Nanobody designs against TnpV from Thomasclavelia ramosa

Target, the TnpV protein: MQRFITDERTGIQYELIGDYYYPCLTIEEPPTLSKYGRMRERYLREHREILYFNLLTSGKLYEHLVDIDTSACNMAEYLIKKKAIRQV

Starting nanobody (both chains numbered sequentially): QVQLQESGGGLVQPGGSLRLSCAASGLTSSIDVMGWFRQAPGKEREFVAMIYVGDGGTDYADSVKGRFTISRDNGKNTVYLQMDSLKPEDTAVYYCAAGALFDDGGNDIVLFLSWGQGTQVTVSS

Co-folded model of the target and the binder:
Amino acid sequence: MQRFITDERTGIQYELIGDYYYPCLTIEEPPTLSKYGRMRERYLREHREILYFNLLTSGKLYEHLVDIDTSACNMAEYLIKKKAIRQV
Amino acid sequence: QVQLQESGGGLVQPGGSLRLSCAASGLTSSIDVMGWFRQAPGKEREFVAMIYVGDGGTDYADSVKGRFTISRDNGKNTVYLQMDSLKPEDTAVYYCAAGALFDDGGNDIVLFLSWGQGTQVTVSS
């Protein structure tokens, strides 16, 4: 596994610490999307096309994805244990 | 982002009914699911009910199925939990939650990312 990886779309670098990659960036650089941000974008494109289009054309898509990605990362373990997550 | 405000909690006798309301504000267009969770003293927060914004589909915890009904306003910003045939075991703080759907390699998952402050429901004689 590489100790450092870089997200090519955003330029944000991650460091492997233990079993997880963490962003190396200061608050001055935009955060990258983790898997949750990419999963959210895919969902929007496939199932919420009107919302996706509106976010894209208003210039708010990246902000939305970052916000959701951050929230999902912070909450993921808690929700899994609480049976709040439904996979269909 | 999304703010949630619960109301309708209170004290009720066993067998009674209550209706909880949750008003959503902020970036509500991004909400895919709304739901209710509850937390009794000394226990972990547990799922109660949810409703999908898109098709109105609902799901319930087994412990409340047939007694509780989740519904949503036609205006799409308010969700309700009608609680009938209440039991002492239903005593808890009830939390409204707003969730998003994510595509996990061909499967959709729900994560509840926004939470209200909670409203107390007490079922006691």

All structures and binding changes here were computed rather than measured, and reflect how a structure prediction model rated each variant's interface.

The first design put D108A into the starting nanobody's CDR3 and was predicted to be neutral. Asp108 had rested against target Tyr43 and shared a backbone hydrogen bond with target Val88, whereas alanine lay against target Ile85 in a shifted pose. Binder Phe37 gained contact with target Tyr78, while the salt bridge from binder Asp59 to target Arg86 was among the losses. The starting sequence remained the incumbent.

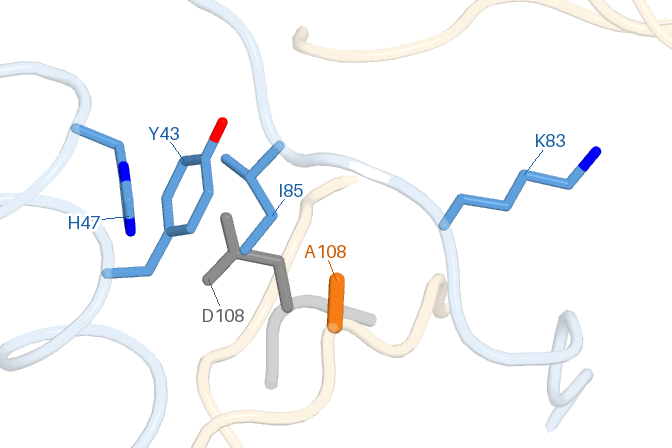
D108A, with the old side chain in gray, the new one in orange, and target Tyr43, His47, Lys83 and Ile85 in blue. Throughout, dashed lines are the polar contacts of just the one model drawn; a bond that most other predictions lack is treated as absent in the text.

I109P left the modelled interaction about as strong as before. Isoleucine had packed against target Met39 and Gln87, while proline only grazed Met39. The binder shifted, and its Ser29 and Ser30 lost their backbone hydrogen bonds to the target as Ser30 settled against target Ile68. The substitution was not kept.

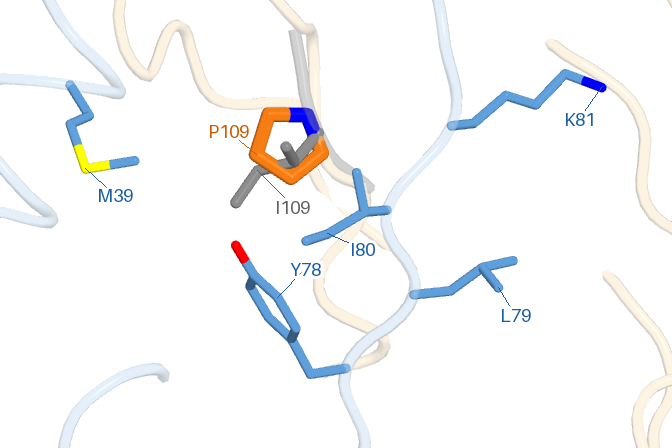
I109P near target Met39, Tyr78 and Leu79, with the old binder laid onto the new pose.

L101F was predicted to be harmless but brought no gain, so the incumbent stood. Although the pose moved, phenylalanine kept both of leucine's contacts, a backbone hydrogen bond to target Arg40 and packing against target Tyr43. The position appeared to accept hydrophobic side chains of different shapes.

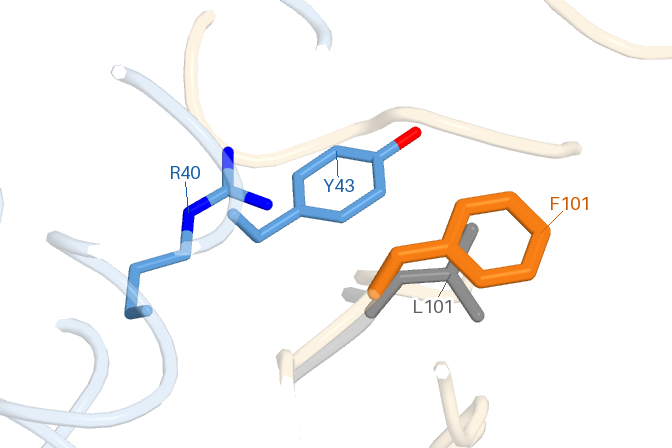
L101F beside target Arg40 and Tyr43.

The D103Y design underperformed in silico and was set aside. Asp103 had made backbone hydrogen bonds with target Met39 and Arg42, formed a salt bridge with that arginine and leaned on target Tyr43, though it sat near the like charge of target Glu46. The variant could not be placed reliably, perhaps because a bulky ring did not fit this closely held part of CDR3.

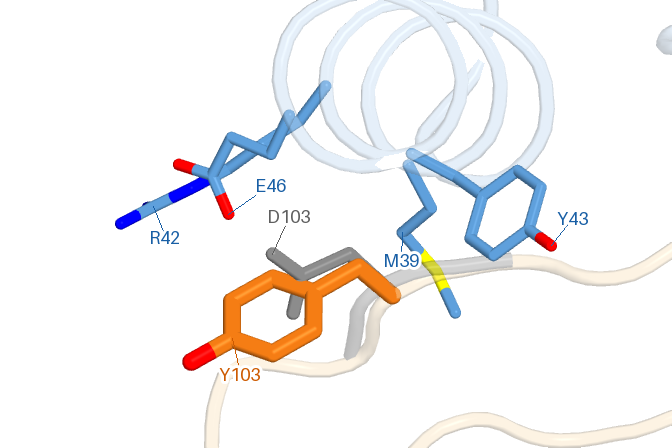
D103Y with target Met39, Arg42, Tyr43 and Glu46.

With F102Y, the modelled interaction got much weaker. Phe102 had been nestled among target Tyr36, Met39, Arg40, Ile68 and Ala72, and the tyrosine variant gave no dependable pose. Since the only addition was a hydroxyl, this pocket probably lacked either the room or a hydrogen-bonding partner for it. Phenylalanine stayed.

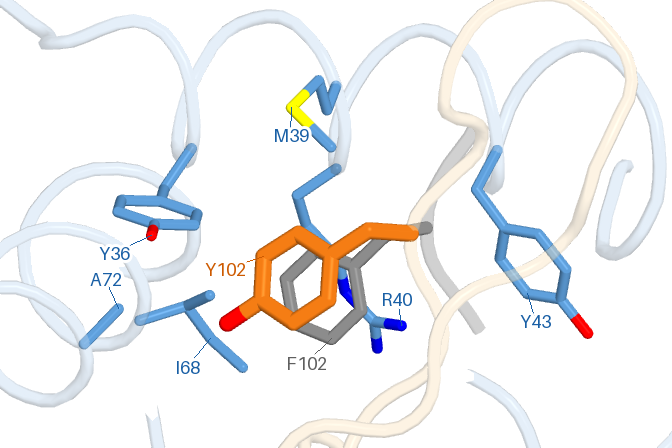
F102Y among target Tyr36, Met39, Arg40, Ile68 and Ala72.

A100S was predicted to be beneficial, and this design became the incumbent. Both alanine and serine only brushed target Arg40 and Ile68. The pose shifted, bringing binder Ser30 against target Ile68 while removing the backbone hydrogen bonds of binder Ser29 and Ser30 and the salt bridge of binder Asp59. These contacts did not explain the gain.

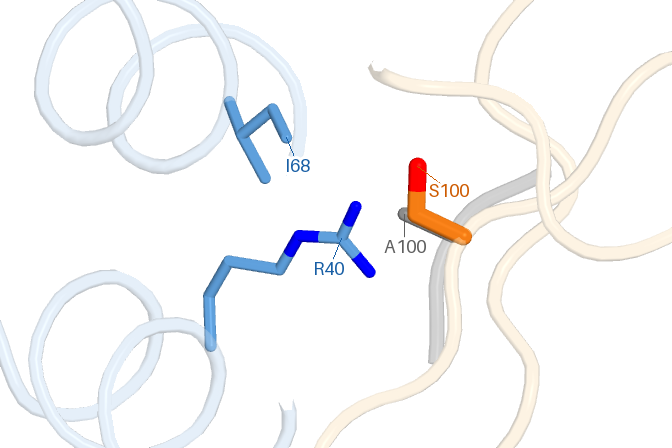
A100S near target Arg40 and Ile68.

D32G, in CDR1 of the new incumbent, was predicted to be deleterious and was dropped. Asp32 had formed salt bridges with target Arg40 and Arg48, and with glycine the binder's placement became uncertain. Losing the negative charge opposite these arginines was a likely cause, though added loop flexibility may have contributed.

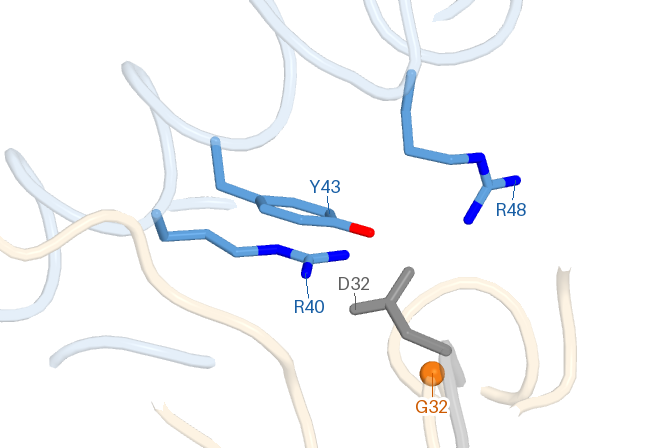
D32G with target Arg40, Tyr43 and Arg48.

The design carrying L113W underperformed the incumbent in silico by a wide margin. Leu113, in CDR3, had lain along a target helix at Ser71, Ala72 and Met75. No reliable pose emerged with tryptophan, which suggested that its ring system was too large for the space against that helix.

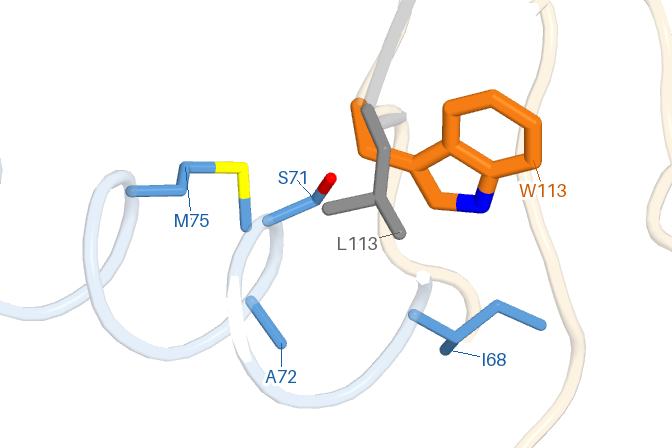
L113W laid onto the earlier design's pose, with target Ile68, Ser71, Ala72 and Met75.

S30D weakened the modelled interaction and was not carried forward. Serine had packed against target Ile68, whereas aspartate hydrogen-bonded to target His64 and came close to target Asp67. Repulsion between the carboxylates plausibly outweighed both the new bond and an added contact between binder Leu111 and target Ala72.

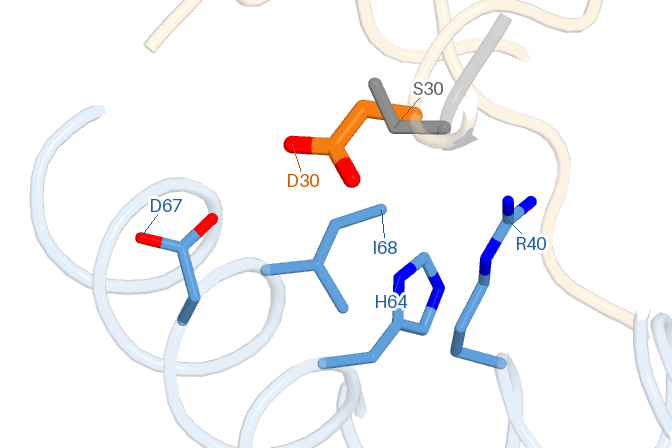
S30D near target Arg40, His64, Asp67 and Ile68.

For G105R the prediction was neutral, and the incumbent was unchanged. Glycine and arginine alike made only glancing contact with target Arg42. Tolerance of so large a change suggested that this CDR3 position lay at the fringe of the interface.

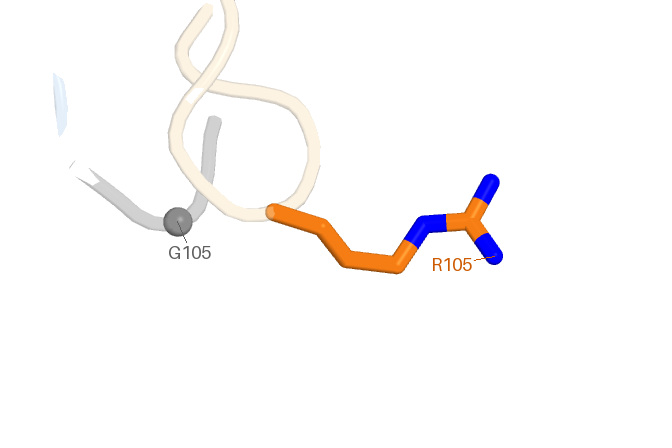
G105R, with no target residue close enough to be drawn.

The S29F design outperformed the incumbent in silico and replaced it, with Ser100 retained. Ser29 had scarcely reached target Arg40, Leu51 and His64, but phenylalanine packed against Leu51, Leu55 and His64. As the pose adjusted, target Ile68 exchanged its contact with binder Ser30 for one with binder Leu113. The ring probably helped by covering a hydrophobic patch that serine was too small and polar to use.

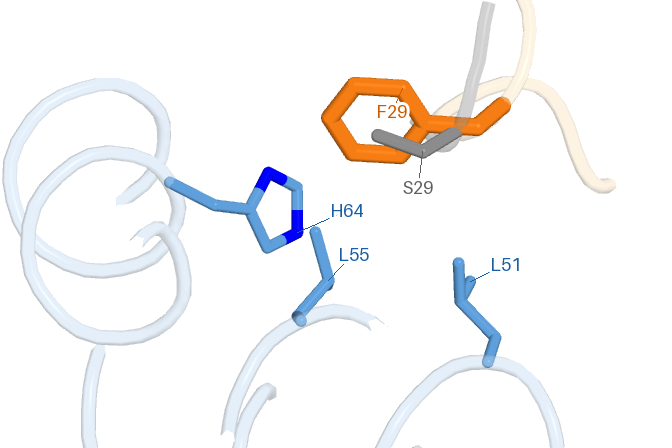
S29F with target Leu51, Leu55 and His64.

L113S was predicted to be very harmful and was discarded. Leucine by now spanned target Ile68, Ser71, Ala72 and Met75, while serine merely skimmed Ser71 and Met75. Binder Asp108 also came away from target Tyr43. Taken with the tryptophan result, this pointed to a need for a medium-sized nonpolar side chain.

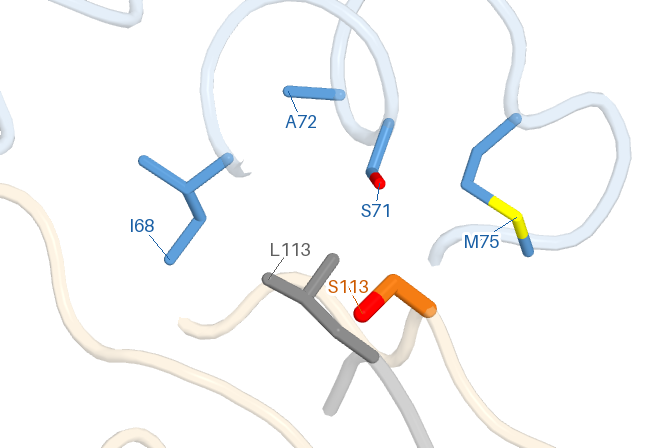
L113S beside target Ile68, Ser71, Ala72 and Met75.

F112V made the modelled interaction far weaker, so phenylalanine was kept. Phe112 had only light contact with target Met75, and valine packed against target Tyr78, so the contacts offered no clear explanation. One possibility was that the ring supported the shape of CDR3 itself.

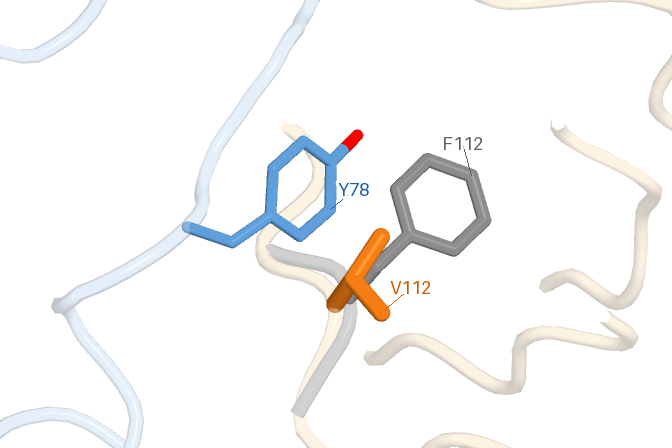
F112V near target Tyr78, with the old binder laid onto the new pose.

L113P was predicted to be strongly deleterious, and the incumbent held. Where leucine had covered the target helix from Ile68 to Met75, the proline variant could not be positioned with confidence. Proline lacks leucine's reach and restricts the backbone, and either property could have disrupted that packing.

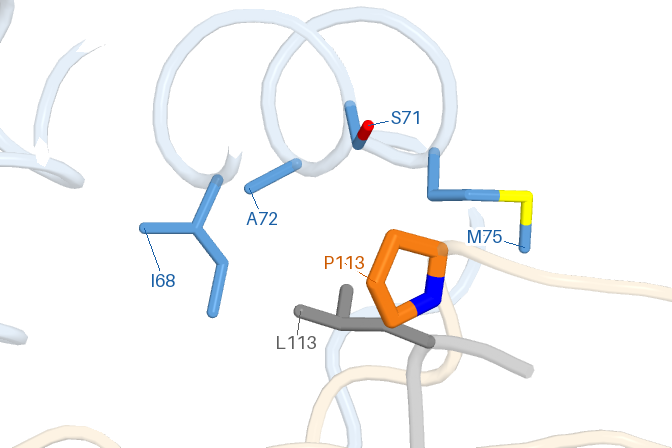
L113P with target Ile68, Ser71, Ala72 and Met75.

With D108M the modelled interaction got stronger, and the substitution joined Phe29 and Ser100 in the incumbent. At this stage Asp108 had packed only against target Tyr43. Methionine kept that contact, extended to target His47 and Val88, and restored the backbone hydrogen bond with Val88, while binder Asp32 also came against Tyr43. Since alanine had been neutral, albeit in an earlier background, the gain more likely came from the long nonpolar side chain than from removing the charge alone.

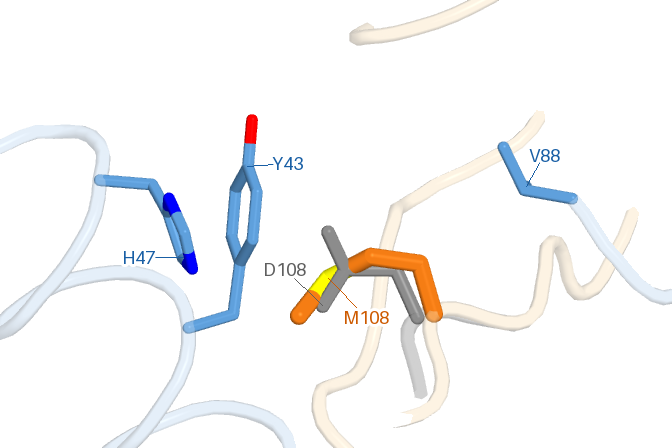
D108M among target Tyr43, His47 and Val88.

The next design combined L101I+D103S, was predicted to be helpful, and became the incumbent. Ile101 preserved leucine's backbone hydrogen bond to target Arg40 and its packing against target Tyr43. Ser103 kept the backbone bond with target Met39 and the Tyr43 contact but no longer lay against target Arg42, with which Asp103 had already lost its salt bridge. Elsewhere, binder Arg45 gained a hydrogen bond to target Tyr78, and binder Ile109 met target Ile85. Neither substitution could be credited alone, although the contrast with D103Y suggested that small size mattered more than charge at position 103.

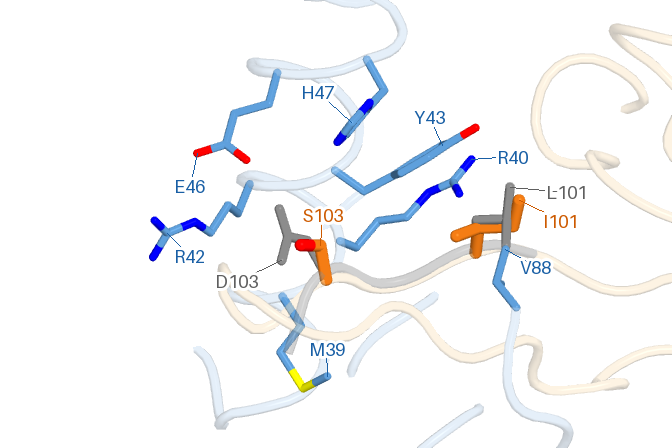
L101I+D103S with target Met39, Arg40, Arg42, Tyr43 and Glu46.

The V110Y design underperformed severely in silico and was not adopted. Val110 had paired its backbone with that of Arg86 in a target strand, whereas tyrosine held no consistent contact with the target. Binder Phe37, Arg45 and Met50 also lost their contacts with target Ala84, Tyr78 and Arg86, respectively. Compact, beta-branched valine suits strand pairing, and the larger ring may have pushed the target strand away from the nanobody.

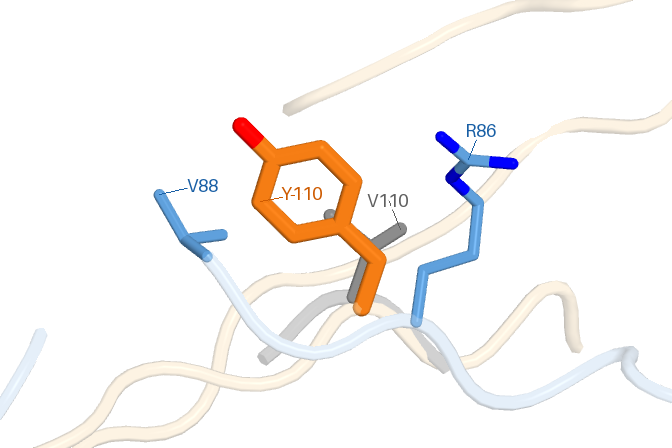
V110Y near target Arg86 and Val88.

The best design overall carried S29F+A100S+L101I+D103S+D108M. It far outperformed the starting nanobody in silico, and its interface was predicted with confidence.

Final sequence: QVQLQESGGGLVQPGGSLRLSCAASGLTFSIDVMGWFRQAPGKEREFVAMIYVGDGGTDYADSVKGRFTISRDNGKNTVYLQMDSLKPEDTAVYYCAAGSIFSDGGNMIVLFLSWGQGTQVTVSS

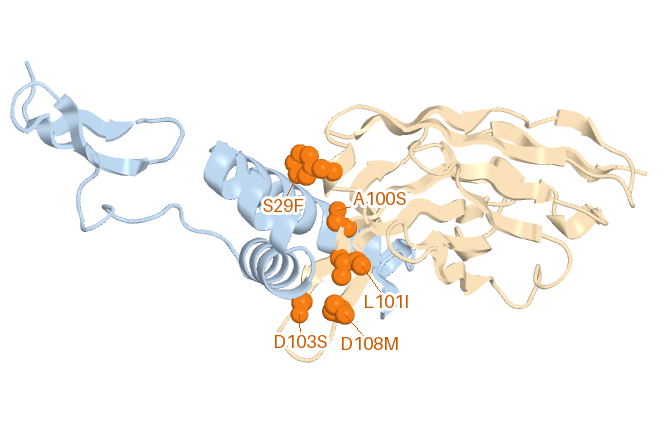
The whole final complex, with the target in pale blue, the binder in pale orange and the side chains that differ from the start as orange spheres.

Against this target, the predictions favored a largely hydrophobic CDR3 with closely fitted side chains. Binder Phe102 sat among target Tyr36, Met39, Arg40 and Ile68, binder Leu113 covered the helix from Ile68 to Met75, and the long side chain of binder Met108 reached target Tyr43 and His47. Backbone hydrogen bonds joined binder Met108, Val110 and Phe112 to target Val88, Arg86 and Ala84, respectively. In CDR1, the preference was for an aromatic residue at position 29 against target Leu51 and Leu55, and an acidic one at 32 facing target Arg40 and Arg48. Serine at binder position 100, a hydrophobic residue at 101 and a small one at 103 also suited the models, while 105 and 109 each tolerated a very different side chain.

In the binder, the predictions argued against adding a hydroxyl to Phe102, placing tyrosine at 103 or 110, shrinking Phe112, or giving position 113 a much larger, small polar or backbone-restricting residue. They also disfavored stripping the side chain from Asp32 and putting a negative charge at position 30, next to target Asp67.